A tryptophan lay on one of the β-strands of hydroxyisourate hydrolase, offering a broad aromatic surface to any partner. Leucine and valine side chains extended this nonpolar patch, while histidines, arginines and loops with exposed backbone made up much of the remaining site. A 67-residue minibinder was modelled against this surface and met it with two helices.

Target sequence: MATISSHILDSVRGNHAQGIRVDCFRKENADAGAVAPIFSVFADASGRISETVEFDPESDQQFELVFYVAEYFAAFADNVETLQIMPEIVVRVALPEPDTRYHLPLVLSPHSYTLWWSGVPSI

Starting binder: SPRAKQAAIVEFVRRAVAESERKFEAAVVELARRGEGNKAGEQKVQERLDDEVDDRVLPFLRELRRQ

Structure prediction before any mutation:
Amino acid sequence: MATISSHILDSVRGNHAQGIRVDCFRKENADAGAVAPIFSVFADASGRISETVEFDPESDQQFELVFYVAEYFAAFADNVETLQIMPEIVVRVALPEPDTRYHLPLVLSPHSYTLWWSGVPSI
Amino acid sequence: SPRAKQAAIVEFVRRAVAESERKFEAAVVELARRGEGNKAGEQKVQERLDDEVDDRVLPFLRELRRQ
């Protein structure tokens, strides 16, 4: 069992990205098209998600997180985007250790994003 | 401009993460000196430092928006 968490922030509005949808798939299932996500959640009032995933000894520990950016920004009445070429952000992660929290904050705009892993490498 | 604001966000994050990494390393050394160096203790330190970085992001974004 490992924890995937994020804090998603909306740089346009200067607030938490409350209600952005996030799906997680195992990498081997991400291209199959018919498989349900491991989890599908909406960021809470503070723009956060925190979900556990199981380690399967029969698979690699690679996952894809999908942040539905266009869906989130479309909910606002002042949407001025005329061209949206980034409808979602897909982040592939390898989670080598169980019983660990992997925290991946994300700062969004319709045109760009900044994502980072908060962990310390080599620990 | 949107490009300048994005560049400021990237620089803010780079500096905040670097500072957090230094604090983590110092905290791990202190835990070991006290005989408290274990994976659970290090994870708690990491989680606290992650939260400290997170708490700085929103105020930074609000200040940036005012510019």

All structures and binding effects described here were computed, and only experiments could confirm them. A script chose the changes, and each variant was built on and compared with the reference, meaning the best design up to that point.

At the start, the binder's first helix laid Ile9, Val13 and Val17 against a patch formed by target Val107, Thr114 and Trp116. The second helix presented acidic side chains to target Arg48, Arg101 and His103, followed by nonpolar ones around target Leu9.

The first variant, E47D+V53I, was predicted to be neutral. Shortening binder Glu47 drew it back from target Arg101, and the larger isoleucine at position 53 still only grazed target Trp116. Binder Gln43 traded a hydrogen bond to the backbone of target Asp99 for contact with Thr100. The starting design remained the reference.

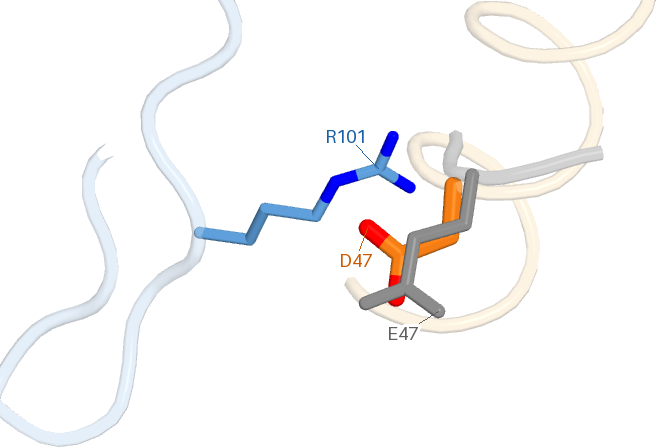
E47D beside target Arg101, with the old side chain in gray, the new one in orange and the target in blue. In every panel, a dashed line is a polar contact in that particular model; some don't hold up in repeat predictions, and the text doesn't count them.

A16V+D54E came out far ahead in the prediction. Binder Asp54, in the second helix, had formed a salt bridge with target Arg48 and a hydrogen bond with His103. Glutamate, one methylene longer, kept both while adding a hydrogen bond to target His7 and contact with Pro105. Binder Lys39 also left target Glu97 to bond with the Pro98–Thr100 stretch. Position 16 had no lasting contact in either form, so glutamate's reach seemed the likelier cause, although it was not tested alone. Both changes were carried forward.

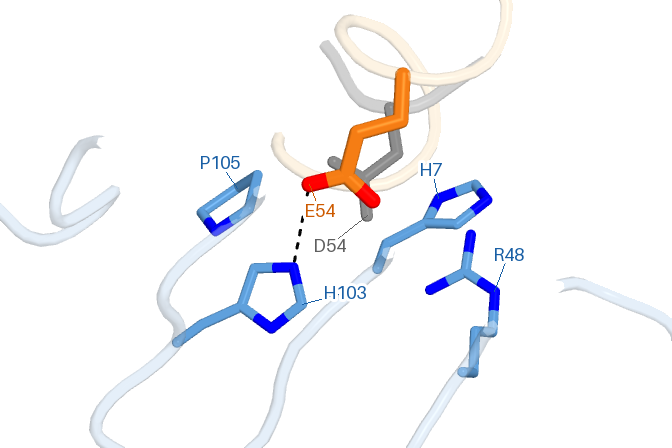
D54E among target His7, Arg48, His103 and Pro105.

Q43S+D50N+E54H was predicted to be strongly deleterious. Serine lost the hydrogen bond from binder Gln43 to the backbone of target Arg101. Asparagine at 50 stayed against target His103 but gave up the salt bridge to Arg101, and histidine at 54 bonded to target His7 and His16 without pairing with Arg48. Removing so much polar pairing from an arginine-bearing surface plausibly explained the loss.

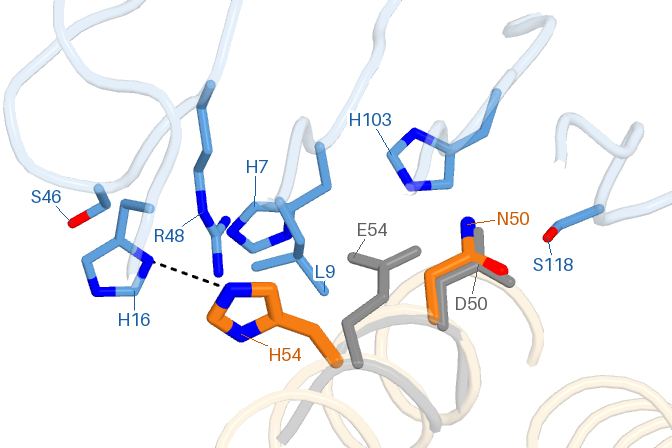
E54H and D50N with target His7, His16, Arg48, His103 and Ser118.

I9R+L58Y also fell far behind in the prediction. Binder Ile9 had rested on target Val107, whereas arginine turned to the backbone of Ser11. Tyrosine at 58 added hydrogen bonds to target Asn15 and His16, but the whole binder shifted and its Val13 left target Trp116. The new bonds apparently did not repay the disturbed nonpolar fit.

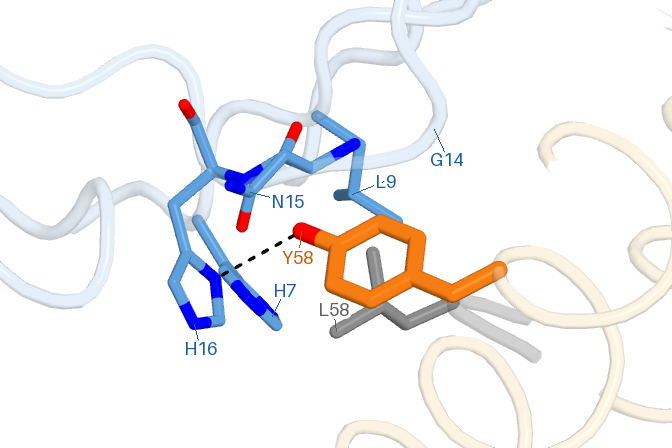
L58Y near target Leu9, Gly14, Asn15 and His16.

V10I+D50T+L58V was predicted to be very harmful, and the binder could no longer be placed reliably. In the reference, binder Asp50 had bonded to target Arg101 and Ser118, Leu58 had covered target Leu9 and Asn15, and Val10 had only brushed target Thr114. Threonine lacks the charge and valine the reach of the residues they replaced, and both suit helices poorly, but these remained possible reasons only.

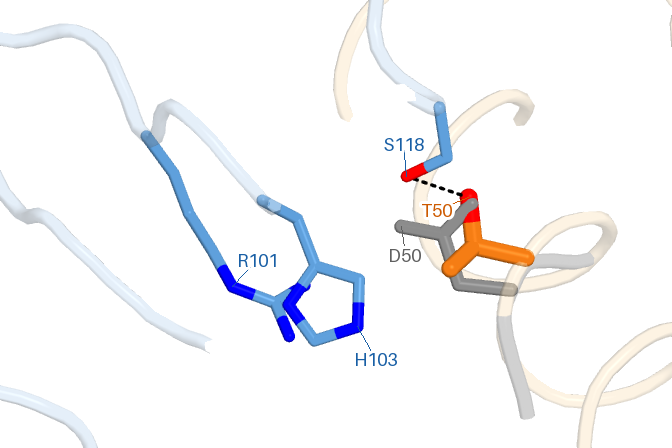
D50T with target Arg101, His103 and Ser118.

The prediction put I9Y+L58A+L61M far behind, again without a trustworthy complex. Binder Ile9 and Leu61 had shared target Val107, with Leu58 lying on target Leu9. Enlarging one side chain, truncating another and making the third more flexible probably spoiled a shape-dependent fit, though no single change could be blamed.

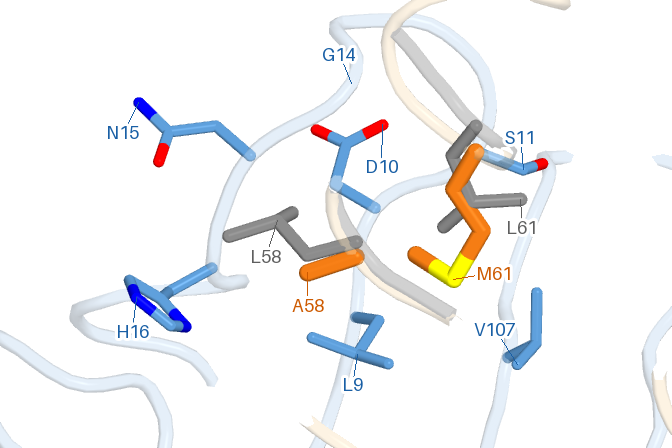
L61M and L58A, laid onto the earlier design's pose, near target Leu9, Ser11, Asn15 and Val107.

For E47K+D50Y+R62V, the predicted effect was strongly deleterious. Binder Glu47 had touched target Arg101, but lysine found no stable partner. Tyrosine at 50 offered that arginine a hydrogen bond in place of a salt bridge, and valine at 62 touched target Gly14 without bonding to its backbone as Arg62 had. The loss of negative charge opposite target Arg101 was a likely contributor.

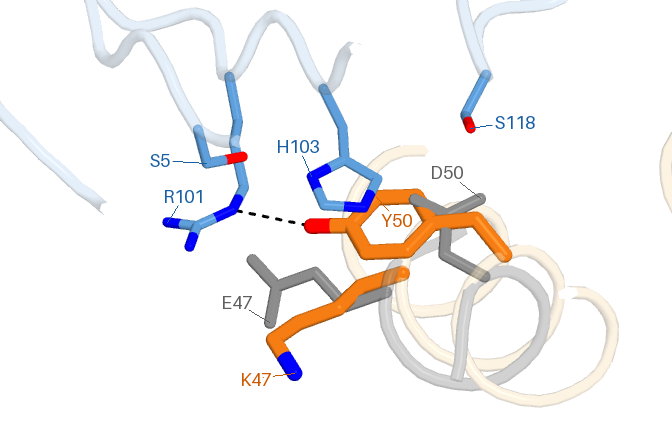
D50Y and E47K with target Arg101, His103 and Ser118.

Q43E+L61R came out far behind in the prediction and yielded no dependable binding geometry. The amide of binder Gln43 had bonded to the backbone of target Arg101, and glutamate cannot donate a hydrogen bond as an amide can. Arginine introduced a charge where binder Leu61 had met target Ser11 and Val107. Either mismatch might have been costly.

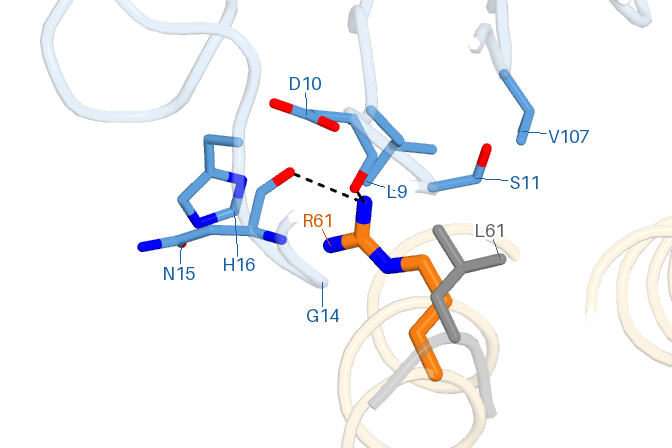
L61R near target Leu9, Ser11 and Val107.

K39R+L58F was predicted to be very harmful, and its position on the target was uncertain. Binder Lys39 had bonded to target Thr100 and the backbone of Pro98 and Asp99, while Leu58 had fitted against target Leu9 and Asn15. Both changes preserved chemical class, which suggested that size or shape mattered at one or both sites.

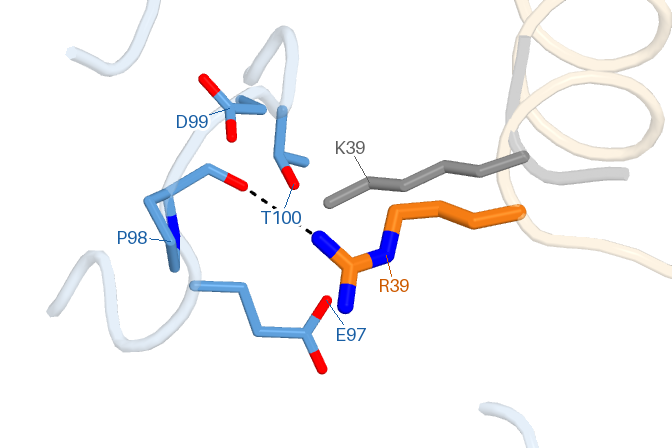
K39R beside target Glu97, Pro98, Asp99 and Thr100.

Q46A+V57I+R65F trailed far behind the reference in the prediction. Isoleucine at 57 added contact with target Trp116, and phenylalanine at 65 with target Val12. Alanine, however, removed the hydrogen bond from binder Gln46 to the backbone of target Ser118, and binder Gln6, Ile9 and Gln43 also lost interactions. The extra nonpolar contact seemed a poor exchange.

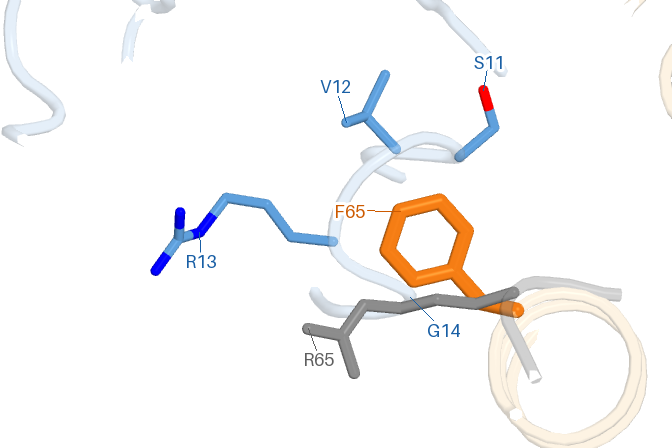
R65F along target Ser11, Val12, Arg13 and Gly14.

F24Y+K39S was predicted to be strongly deleterious. Tyrosine at 24, in the first helix, retained contact with target Val120 and added Gly119. The short serine lost the hold of binder Lys39 on target Pro98–Thr100, and binder Gln43 let go of the backbone of target Arg101. These losses were the more plausible cause.

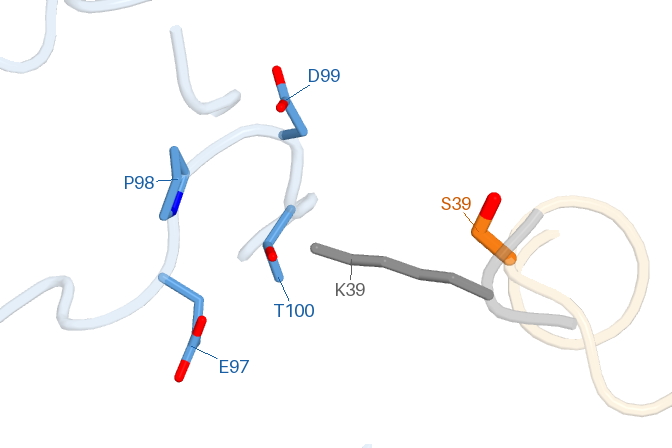
K39S with target Glu97, Pro98, Asp99 and Thr100.

E21D+E42K+R65A came out ahead in the prediction. Aspartate at 21 settled against target Val120, which glutamate had only skimmed, while position 42 stayed clear of the target. Alanine at 65 still touched target Arg13 and may have relieved repulsion between the arginines. Binder Lys39 regained its salt bridge with target Glu97, but Gln6 lost its hydrogen bonds to target Ser112 and Thr114, so the contacts gave no clear explanation. This variant became the reference.

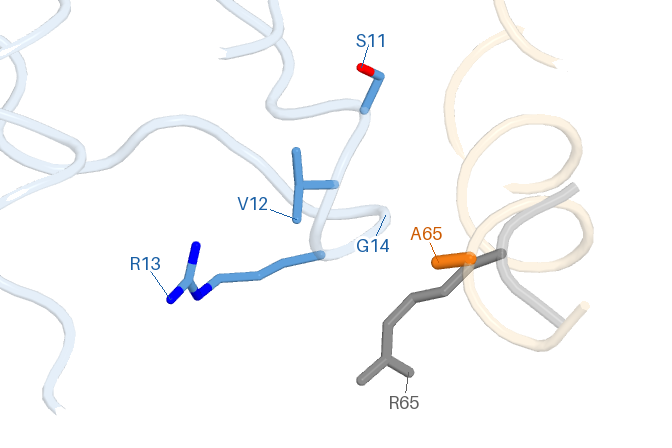
R65A beside target Ser11, Val12, Arg13 and Gly14.

E25D+E54Y was predicted to be harmless but no improvement, and it was not kept. Position 25 had no stable contact before or after. Tyrosine at 54 surrendered the links to target Arg48 and His103, instead lying against His7, Leu9 and His16 and bonding to His16 and the backbone of Ile8 and Ser46. A long uncharged side chain could apparently compensate for the salt bridge by finding other partners.

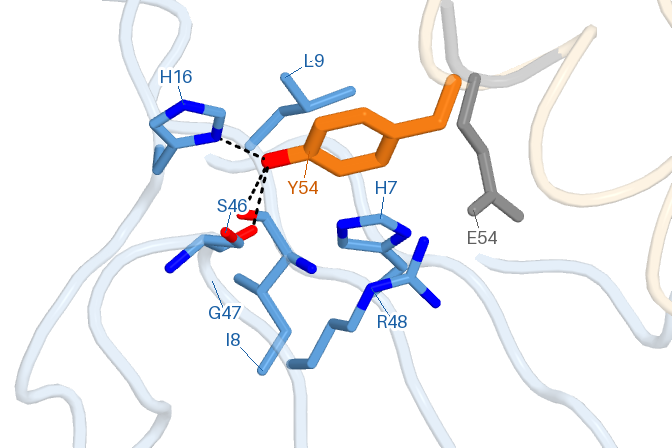
E54Y among target His7, Ile8, Leu9, His16, Ser46 and Arg48.

D50F+A65S came out behind in the prediction. Phenylalanine spread over target Arg101, His103, Ser118 and Gly119 but could not reproduce the salt bridge or hydrogen bond of binder Asp50. Binder Gln46 also lost its bond to target Ser118. Serine at 65 touched target Arg13 as alanine had, leaving position 50 the likelier source of the loss.

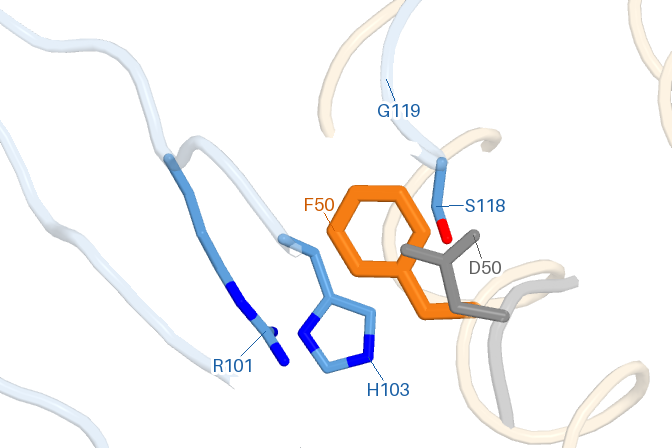
D50F with target Arg101, His103, Ser118 and Gly119.

The predicted effect of V13T+L61Q was very harmful. Threonine at 13 remained on target Trp116, but glutamine at 61 kept only target Ser11, losing Leu9 and Val107. Binder Ile9 left Val107 too. New hydrogen bonds from binder Gln6 and Arg62 did not rescue the variant, consistent with this patch preferring hydrocarbon side chains.

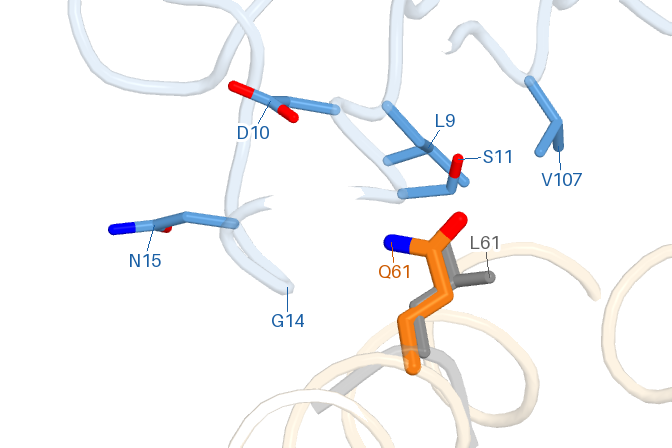
L61Q near target Leu9, Ser11 and Val107.

K39E+D50E was predicted to be deleterious. Charge reversal at binder position 39 abolished its contacts with target Glu97, Pro98 and Thr100, as might be expected beside an acidic loop. Glutamate at 50 preserved the salt bridge to target Arg101 but not the hydrogen bond to Ser118. Its binder neighbours Gln46, Glu47 and Asp51 lost interactions as well, so both changes may have contributed.

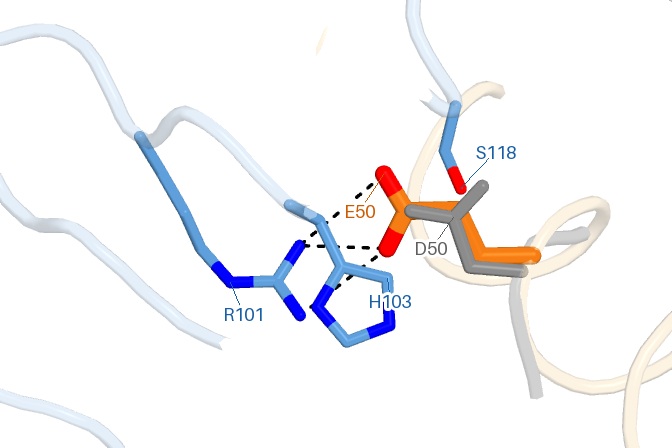
D50E with target Arg101, His103 and Ser118.

V10Y+E25P came out level in the prediction, and the reference stood. Tyrosine at 10 made only the glancing contact with target Thr114 that valine had, and position 25 remained unengaged. Proline often disrupts a helix, but no net penalty appeared here.

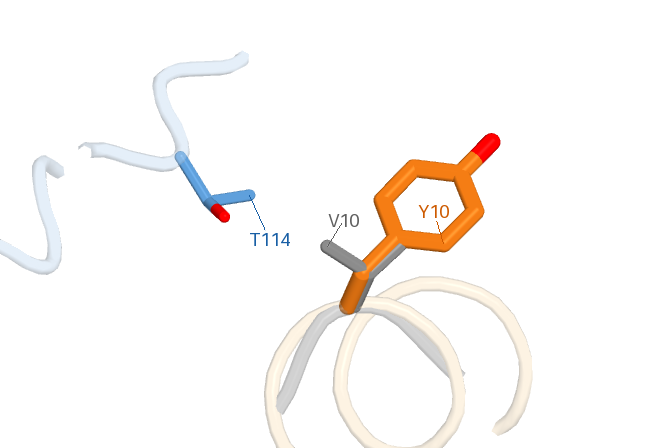
V10Y beside target Thr114.

Q46R+P59A was predicted to be beneficial. Arginine retained the hydrogen bond that binder Gln46 had made to the backbone of target Ser118 and also lay against that residue. Position 59 made no lasting contact, although replacing proline with alanine may have steadied the second helix. Elsewhere, binder Glu25 reached target Ser122 while Phe24 left target Val120. The two changes could not be told apart in effect, and both entered the reference.

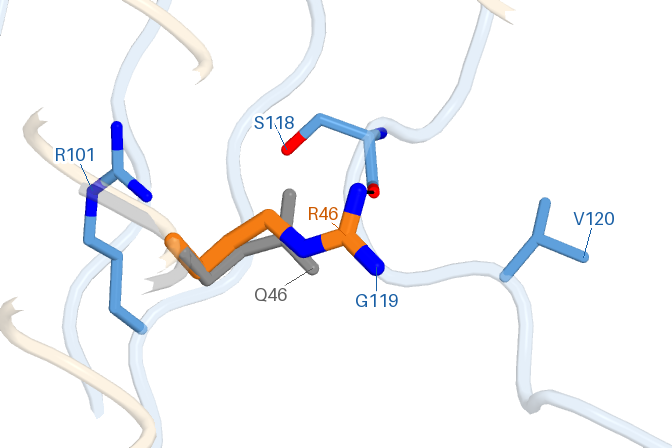
Q46R with target Arg101, Ser118, Gly119 and Val120.

K39R+E54D fell far behind in the prediction. Aspartate at 54 still bonded to target His7 and His103 but lost the salt bridge to Arg48. Arginine at 39 kept the hydrogen bonds to target Pro98–Thr100, yet binder Gln43 and Arg46 lost theirs to the target backbone. Shorter reach at 54 and greater bulk at 39 were both plausible causes.

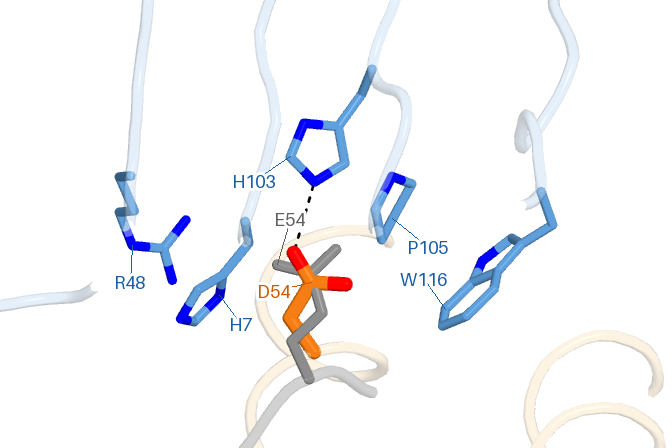
E54D among target His7, Arg48, His103, Pro105 and Trp116.

The best design overall therefore carried A16V+E21D+E42K+Q46R+D54E+P59A+R65A. It came out far ahead of the start in the prediction, with a confidently modelled interface.

Final binder: SPRAKQAAIVEFVRRVVAESDRKFEAAVVELARRGEGNKAGKQKVRERLDDEVEDRVLAFLRELARQ

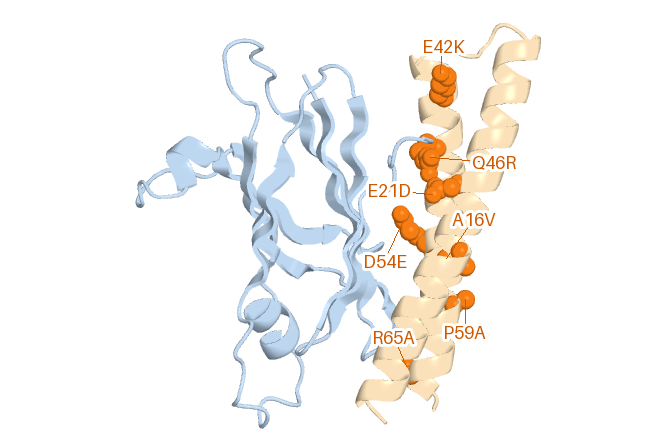
The final complex, with the target in pale blue, the binder in pale orange and side chains that differ from the start as orange spheres.

The predictions favored a binder whose second helix matched the target's polar groups in both chemistry and reach. Position 54 did well with glutamate, long enough to span target His7, Arg48 and His103, and it also tolerated tyrosine. Position 50 did best with aspartate facing target Arg101 and Ser118. Binder Lys39, Gln43 and Arg46 supplied hydrogen bonds to exposed target backbone at Pro98 and Asp99, Arg101 and Ser118 respectively, and binder Arg62 did the same at target Gly14.

Over the nonpolar surface, the predictions favored aliphatic side chains: binder Ile9 and Leu61 on target Val107, Val13 and Val17 on target Trp116, and Val57 and Leu58 around target Leu9 and Asn15. Alanine sufficed at binder positions 59 and 65, and positions 10, 25 and 53 accepted some substitutions. Since changes always came in groups, these preferences were inferences. The patterns to avoid were replacing binder Lys39 or Asp50, reshaping Leu58, and placing polar or charged side chains at positions 9 and 61, even where doing so created new contacts.